User: The target is the transcription factor Pcc1 from Methanomicrobiales, and the binder is an antibody Fv. How does the starting design sit on it?

Target: MSSETSDVHEAVFRFMPDEPRLIYAAVLPELEDIGRSSASLSLDEDGCLTLSITGEDVPALRAALNTYLRLVMIAEEMQEVILP

Starting design: VH: QVQLVQSGGEVKKPGASVKVSCKASGYGFDILPISWVRQAPGQGLEWMGWIVILIGKTNYEQKFQGRVTMTTDTSTGTAYMELRSLTSDDTAVYYCARGLQPDGSPPIPGVLAVWGQGTTVTVSS VL: DIQLTQSPDSLAVSLGERATINCKSSQSLFHRIHKKNALAWYQQKPGQPPKLLIYWASTRASGVPDRFSGSGSGTDFTLTISSLQAEDVAVYYCQQALRYPLTFGGGTKVDIK

In silico complex, binder last:
Amino acid sequence: MSSETSDVHEAVFRFMPDEPRLIYAAVLPELEDIGRSSASLSLDEDGCLTLSITGEDVPALRAALNTYLRLVMIAEEMQEVILP
Amino acid sequence: QVQLVQSGGEVKKPGASVKVSCKASGYGFDILPISWVRQAPGQGLEWMGWIVILIGKTNYEQKFQGRVTMTTDTSTGTAYMELRSLTSDDTAVYYCARGLQPDGSPPIPGVLAVWGQGTTVTVSS
Amino acid sequence: DIQLTQSPDSLAVSLGERATINCKSSQSLFHRIHKKNALAWYQQKPGQPPKLLIYWASTRASGVPDRFSGSGSGTDFTLTISSLQAEDVAVYYCQQALRYPLTFGGGTKVDIK
Repeated sequence: MSSETSDVHEAVFRFMPDEPRLIYAAVLPELEDIGRSSASLSLDEDGCLTLSITGEDVPALRAALNTYLRLVMIAEEMQEVILP
Repeated sequence: QVQLVQSGGEVKKPGASVKVSCKASGYGFDILPISWVRQAPGQGLEWMGWIVILIGKTNYEQKFQGRVTMTTDTSTGTAYMELRSLTSDDTAVYYCARGLQPDGSPPIPGVLAVWGQGTTVTVSS
Repeated sequence: DIQLTQSPDSLAVSLGERATINCKSSQSLFHRIHKKNALAWYQQKPGQPPKLLIYWASTRASGVPDRFSGSGSGTDFTLTISSLQAEDVAVYYCQQALRYPLTFGGGTKVDIK
């Protein structure tokens, strides 16, 4: 019966920023469980970042996407301030 | 291999400040959060906050907001924790610790796998 | 904030016998991405920093003897030492790693009976 766990809504973003270590360091510690959604971030040796996001339903997923993609954008803006 | 080496113990008077250093080295030392955790004599462990060495980003536990400042020196790989307006309740061992980096898996920043040796701070009149 | 309650506060166990330590969380520690519970166990001996024993509730950290095992899910967790050795005399802490602030249980002192 129960299929609520099989209805997990997911999004995965793979991207190659100019300064992957800075983005990773800025975003990773902000990936807290925010109620009805979860996220994770990984960085591979090629400099590719993978951001994985889940939500209980579409509204939860949409809210999480807006939150975490905004964190990535803020981190990208910080690259210009942090780099000498 | 990640290592965390802390500054030596200190004796302080009430109202003073203390600044403890934590020199990090090894893989990932600057991009994963370094947490500060304290332990009063005979008591449990209390998380104070974290800092990311590479970018200086911080997160402070609410209890310490306004009294704690965490900073970094990226050229030496060192994190600092300064606690101001000390009272006898701040007598404790202060540890820095870094999150777990499992082989072949994403890091788990909140699981504290690598610990510094601890810095004893004694606050007495 | 997520509170952790450990029991018992202390216990004495004969050498070679089983020691069982419980940790109860005020909220579920289940992580939806990793499909695991974000609970860790630490061992601390006098004058030393804590040492990580178990993470994800049941995964042993590298170099930890297999007599240490973790179990449980959601809000109820257990650390088991299957055959207590003299070197296992220590204080044991549980810790949740699901969200900040990181929080620890109050500790359980294990002694030899």

Advisor: All structures and binding effects here come from prediction, not measurement. Residues are numbered sequentially along each chain, with HC for the heavy chain and LC for the light.

The HC covers a target helix. HC Ile31, Pro33, Trp50, Val52, Leu54, Ile55 and Pro109 lie along target Arg21 to Pro29, while HC Asp30 and Lys57 form salt bridges with target Arg21 and Glu30, respectively. LC Ile33 rests on the neighbouring strands, LC Tyr100 meets target Glu32, and LC Arg32 and Arg99 pair with target Glu56 and Asp33.

User: What does HC Ala113→Gly do?

Advisor: Predicted affinity holds level, so the starting design remains the baseline. Neither residue makes steady contact with the target. Elsewhere, LC Tyr100 gains hydrogen bonds to target Pro29 and Glu32, and HC Trp50 reaches target Glu30, while HC Val52 leaves target Ala25.

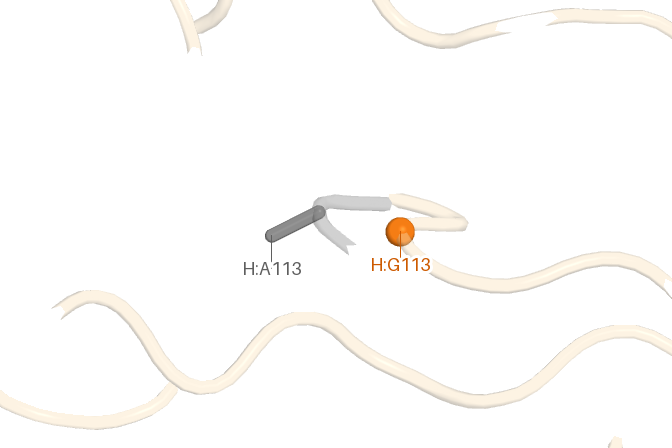
HC Ala113→Gly, with the old side chain gray and the new orange; target residues, blue in close-ups, are too distant to appear. Dashes in these pictures mark polar contacts in a single prediction; a bond that most other predictions lack is treated as absent in the text.

User: How about HC Pro109→Thr with LC Phe30→Leu and LC Arg32→Ser?

Advisor: The predicted binding is about the same, and the baseline stays. HC Thr109 still contacts target Leu28, and LC Leu30 only grazes target Asp33, as phenylalanine does. LC Ser32 trades the salt bridge with target Glu56 for hydrogen bonds to Ser38 and Thr54, while HC Pro33 loses target Pro29. Gains and losses may cancel.

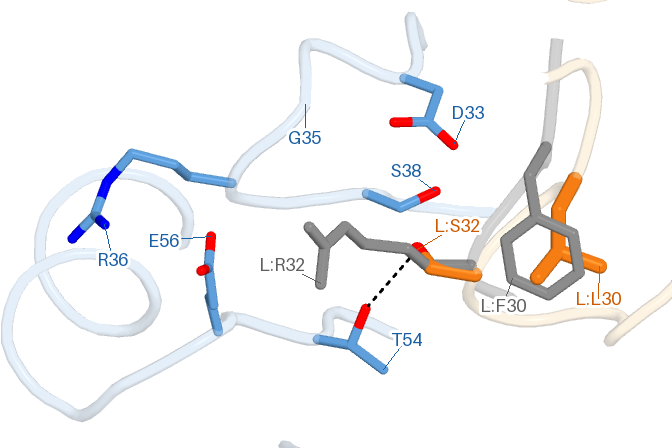
LC Arg32→Ser and Phe30→Leu near target Asp33, Ser38, Thr54 and Glu56.

User: And HC Ile31→Thr with LC Ile33→Leu and LC Tyr100→Phe?

Advisor: This is a poorer predicted binder and is set aside. In the baseline, HC Ile31 lies against target Arg21, Tyr24 and Ala25, LC Ile33 covers the strands, and LC Tyr100 touches target Glu32. The variant has no reliable placement, so its contacts are unknown and no single substitution can be blamed.

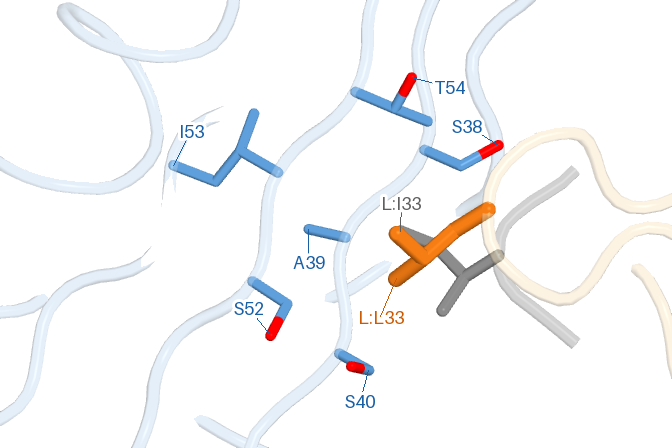
LC Ile33→Leu beside target Ser38 to Ser40 and Ser52 to Thr54.

User: What comes of combining HC Pro33→Val, Trp50→Phe and Pro109→Arg?

Advisor: Predicted affinity falls sharply, leaving the baseline in place. HC Pro33 and Trp50 normally meet target Pro29, and HC Pro109 meets target Leu28. Reshaping that nonpolar patch while adding a charge may spoil the fit, but the new pose is too uncertain to tell.

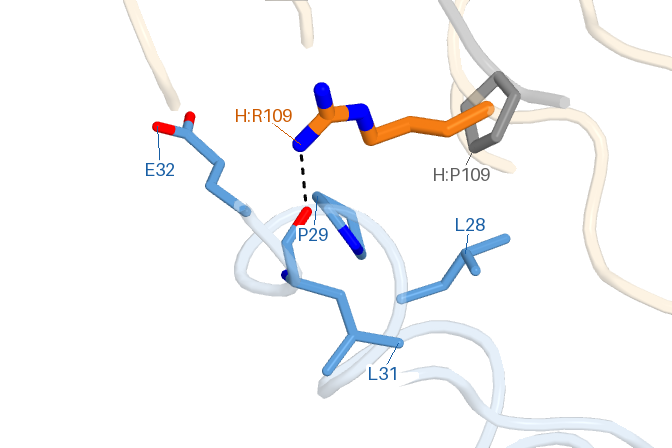
HC Pro109→Arg near target Leu28, Pro29, Leu31 and Glu32.

User: What about HC Pro33→Ser alone?

Advisor: It is a much poorer predicted binder, with no dependable pose, and is dropped. Proline offers target Pro29 a nonpolar ring and restrains its own loop. Serine is polar and more flexible, so either property may be what is missed.

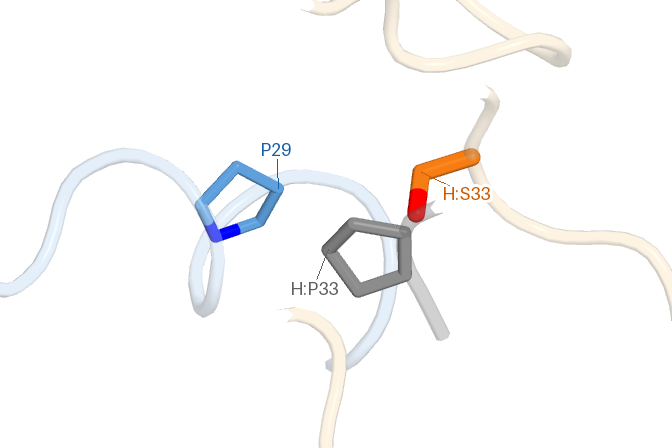
HC Pro33→Ser beside target Pro29.

User: What happens with LC Ile33→Val?

Advisor: Predicted affinity rises, and this becomes the baseline. Valine keeps isoleucine's contacts with target Ser38, Ala39, Ser40, Ser52 and Ile53, giving up Thr54. LC His31 now touches target Ser38 and hydrogen-bonds to the Ala39 backbone, and HC Pro106 reaches target Ser42. The shorter branched side chain may let neighbouring residues settle closer to the strands.

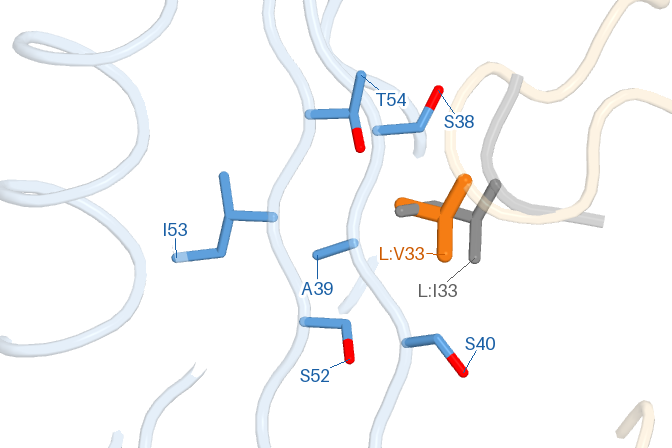
LC Ile33→Val against target Ser38 to Ser40 and Ser52 to Thr54.

User: How do HC Leu32→Arg, HC Leu54→Phe and LC Arg99→Phe fare together?

Advisor: They make a far poorer predicted binder and are not kept. In the baseline, HC Leu32 contacts target Tyr24, HC Leu54 contacts target Arg21 and Leu22, and LC Arg99 forms a salt bridge and hydrogen bond with target Asp33. Phenylalanine cannot supply that charge pairing, but without a trustworthy pose the causes cannot be separated.

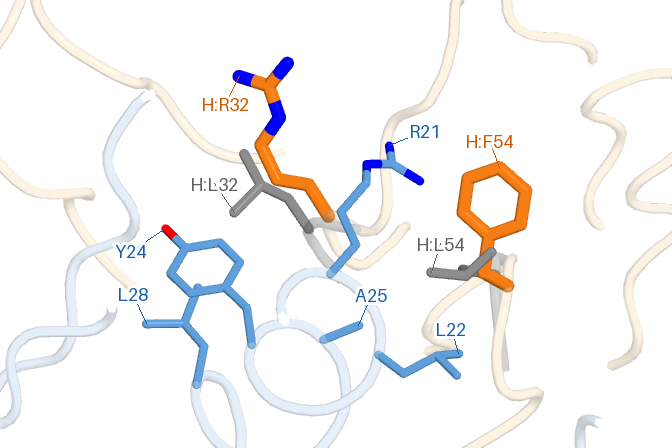
HC Leu54→Phe and Leu32→Arg, overlaid on the baseline pose, near target Arg21, Leu22, Tyr24, Ala25 and Leu28.

User: What is the effect of HC Asp30→Ser?

Advisor: Predicted affinity falls steeply, so aspartate stays. It forms a salt bridge with target Arg21, which neutral serine cannot reproduce. The variant's placement is uncertain, but the result suggests that this charge pair anchors one end of the helix.

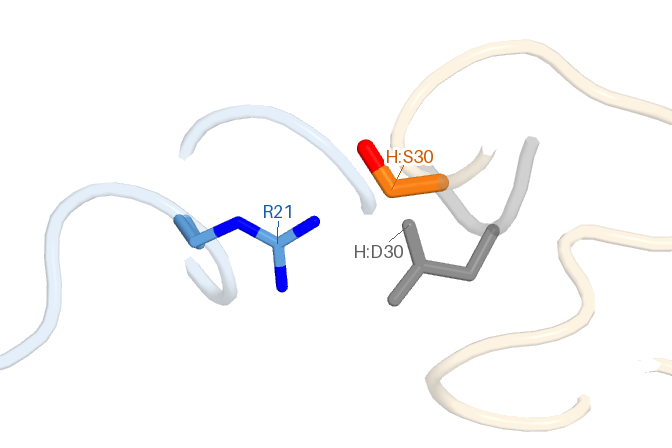
HC Asp30→Ser, overlaid on the baseline pose, beside target Arg21.

User: And HC Leu54→Arg?

Advisor: The result is a much poorer predicted binder, and the baseline stands. Leucine nestles against target Arg21 and Leu22. Arginine would bring a long, positive side chain near another positive charge and a nonpolar surface. That mismatch is an inference, since no convincing pose emerges.

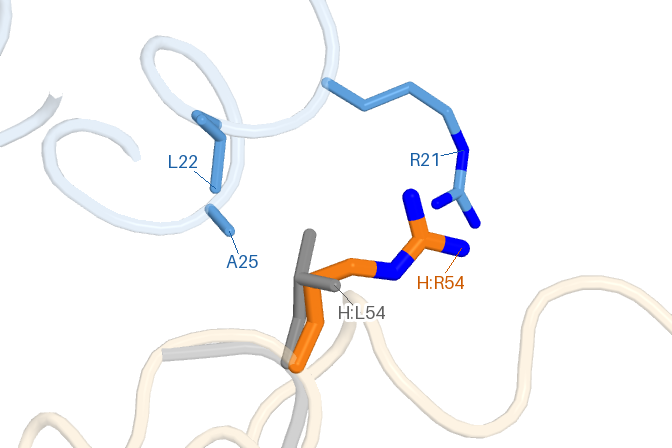
HC Leu54→Arg, overlaid on the baseline pose, near target Arg21, Leu22 and Ala25.

User: What about HC Ile31→Val, HC Val52→Thr and LC Val33→His?

Advisor: Predicted affinity falls a long way, and none is carried forward. The substitutions shorten HC Ile31 on the helix, add a hydroxyl where HC Val52 meets target Ala25, and put a bulkier, polar ring at the strand contact. Any could hurt, and the pose is too doubtful to show which does.

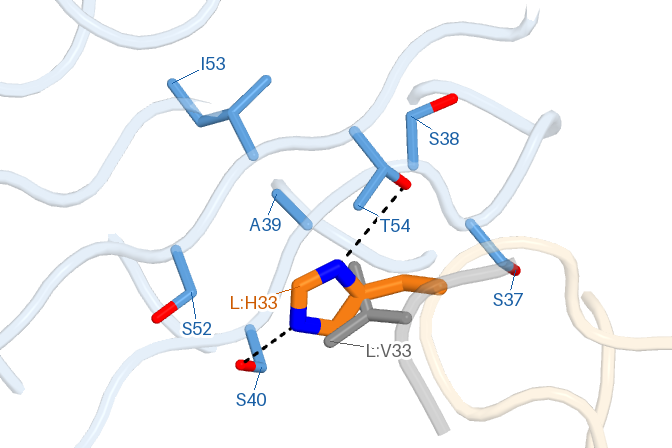
LC Val33→His beside target Ser37 to Ser40 and Ser52 to Thr54.

User: How does the design respond to HC Leu32→Tyr, HC Leu54→Met and LC Arg32→His?

Advisor: It becomes a far poorer predicted binder, so the baseline is unchanged. Both leucines that are replaced lie on the helix, while LC Arg32 runs along target Arg36 to Ser38 and Thr54 and pairs with Glu56. With no credible pose, the contacts cannot explain the loss.

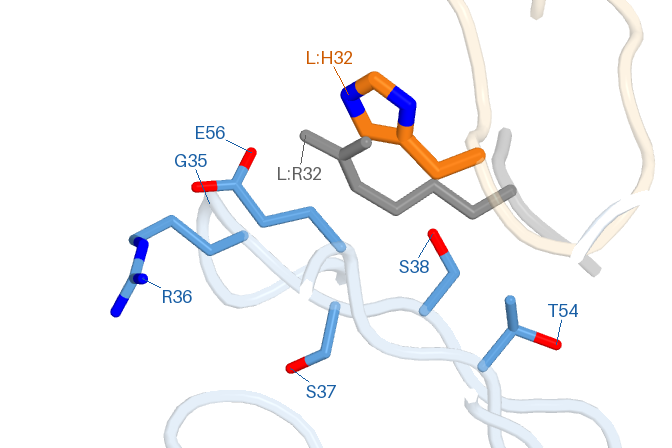
LC Arg32→His, overlaid on the baseline pose, near target Gly35 to Ser38, Thr54 and Glu56.

User: What does LC Tyr100→Arg do?

Advisor: This step gives a better predicted binder and a new baseline. Tyrosine simply rests against target Glu32, whereas arginine forms salt bridges with Glu30 and Glu32, plus a backbone hydrogen bond to Glu32. Positive charge appears to suit this acidic patch. HC Val52 and Lys57 also gain contact with target Pro29, though the lysine loses its hydrogen bond to the target Ala26 backbone.

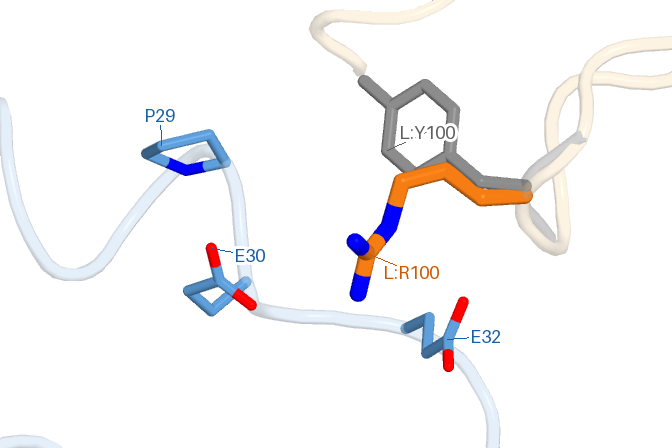
LC Tyr100→Arg near target Pro29, Glu30 and Glu32.

User: And LC Arg32→Leu?

Advisor: Predicted affinity is essentially unchanged, so the baseline keeps arginine. Leucine gives up the salt bridge with target Glu56 and the links to Arg36, but retains contact with Ser37, Ser38 and Thr54 and the backbone hydrogen bond to Ser38. LC Val33 gains target Thr54, while LC Leu98 loses a backbone hydrogen bond with target Asp33. The Glu56 salt bridge seems dispensable.

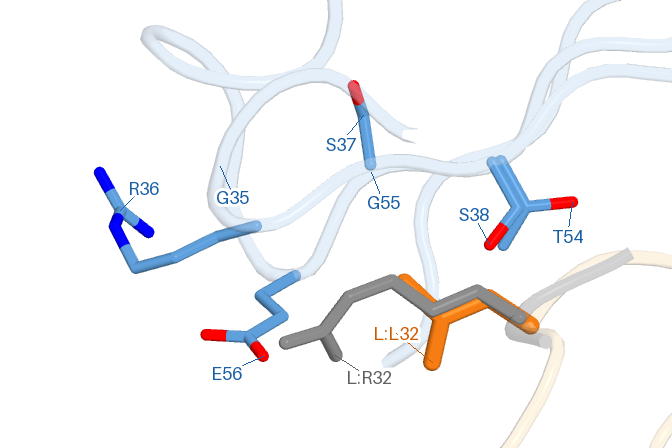
LC Arg32→Leu near target Gly35 to Ser38 and Thr54 to Glu56.

User: What follows from LC Val33→Ala?

Advisor: Predicted affinity falls heavily, and valine stays. Alanine touches target Ser38 and Ala39 and makes a backbone hydrogen bond to Ser38, but no longer reaches Ser40, Ser52 or Ile53. HC Pro33 and Lys57 also lose target Pro29, and new contacts from HC Pro106 and Pro107 apparently do not compensate. A methyl group is probably too small to span both strands.

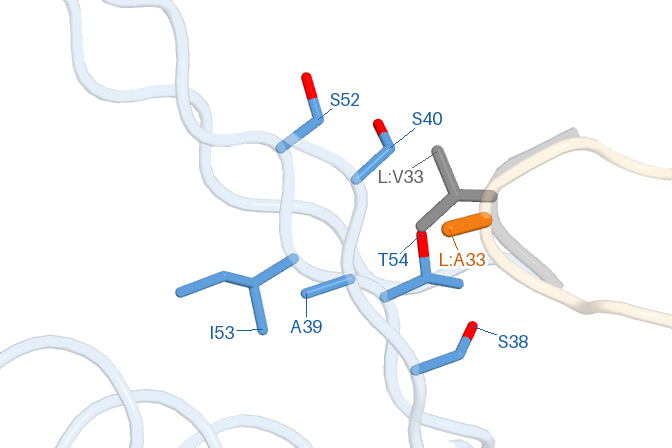
LC Val33→Ala against target Ser38 to Ser40 and Ser52 to Thr54.

User: How about HC Pro107→Val with LC Arg32→Leu and LC Arg100→Lys?

Advisor: Predicted affinity rises, and all three enter the baseline. HC Val107 brushes target Leu28 as well as Tyr24 and Leu41, which proline also skims. LC Leu32 again gives up target Glu56 while holding the strands, and LC Val33 gains target Thr54. LC Lys100 keeps the salt bridge with target Glu30, contacts Glu32 without one, and hydrogen-bonds to the Pro29 backbone. The leucine alone makes little difference, and the other substitutions are not isolated, so the gain belongs to the combination.

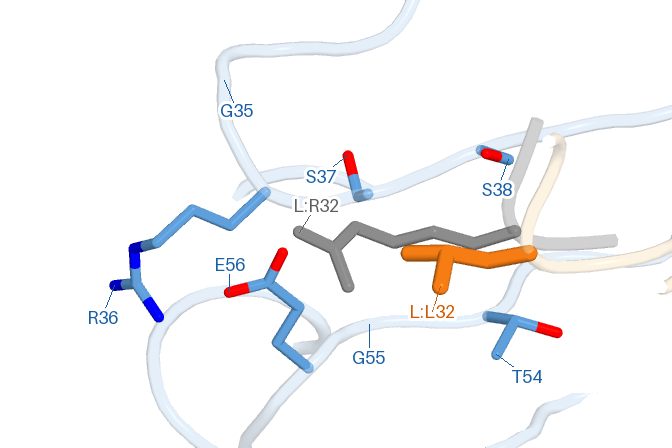
LC Arg32→Leu near target Gly35 to Ser38 and Thr54 to Glu56.

User: Which design is best overall?

Advisor: This last one is, a far better predicted binder than the start, with a confidently modelled interface. It carries HC Pro107→Val and LC Arg32→Leu, Ile33→Val and Tyr100→Lys.

Final design: VH: QVQLVQSGGEVKKPGASVKVSCKASGYGFDILPISWVRQAPGQGLEWMGWIVILIGKTNYEQKFQGRVTMTTDTSTGTAYMELRSLTSDDTAVYYCARGLQPDGSPVIPGVLAVWGQGTTVTVSS VL: DIQLTQSPDSLAVSLGERATINCKSSQSLFHLVHKKNALAWYQQKPGQPPKLLIYWASTRASGVPDRFSGSGSGTDFTLTISSLQAEDVAVYYCQQALRKPLTFGGGTKVDIK

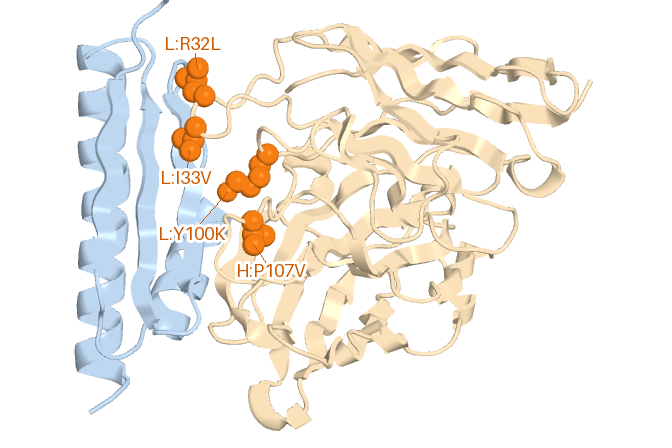
The final complex, with the target pale blue, the binder pale orange and side chains that differ from the start as orange spheres.

User: What does this target want from a binder?

Advisor: Along the target helix, the predictions favor a nonpolar surface flanked by charges: HC Asp30 opposite target Arg21, HC Leu54 against target Arg21 and Leu22, HC Pro33 against target Pro29, and HC Lys57 by target Glu30. HC Ile31, Leu32, Trp50 and Val52 line that surface too, though they change only in groups, so their individual needs remain uncertain.

At the target's acidic Glu30 and Glu32, the predictions favor arginine or lysine at LC position 100, with LC Arg99 nearby on target Asp33. On the strands, they favor a compact, branched valine at LC position 33, while LC position 32 can do without its charge.

The changes they disfavor most clearly are neutral serine in place of HC Asp30, serine in place of HC Pro33, arginine in place of HC Leu54, and shrinking LC Val33 to alanine.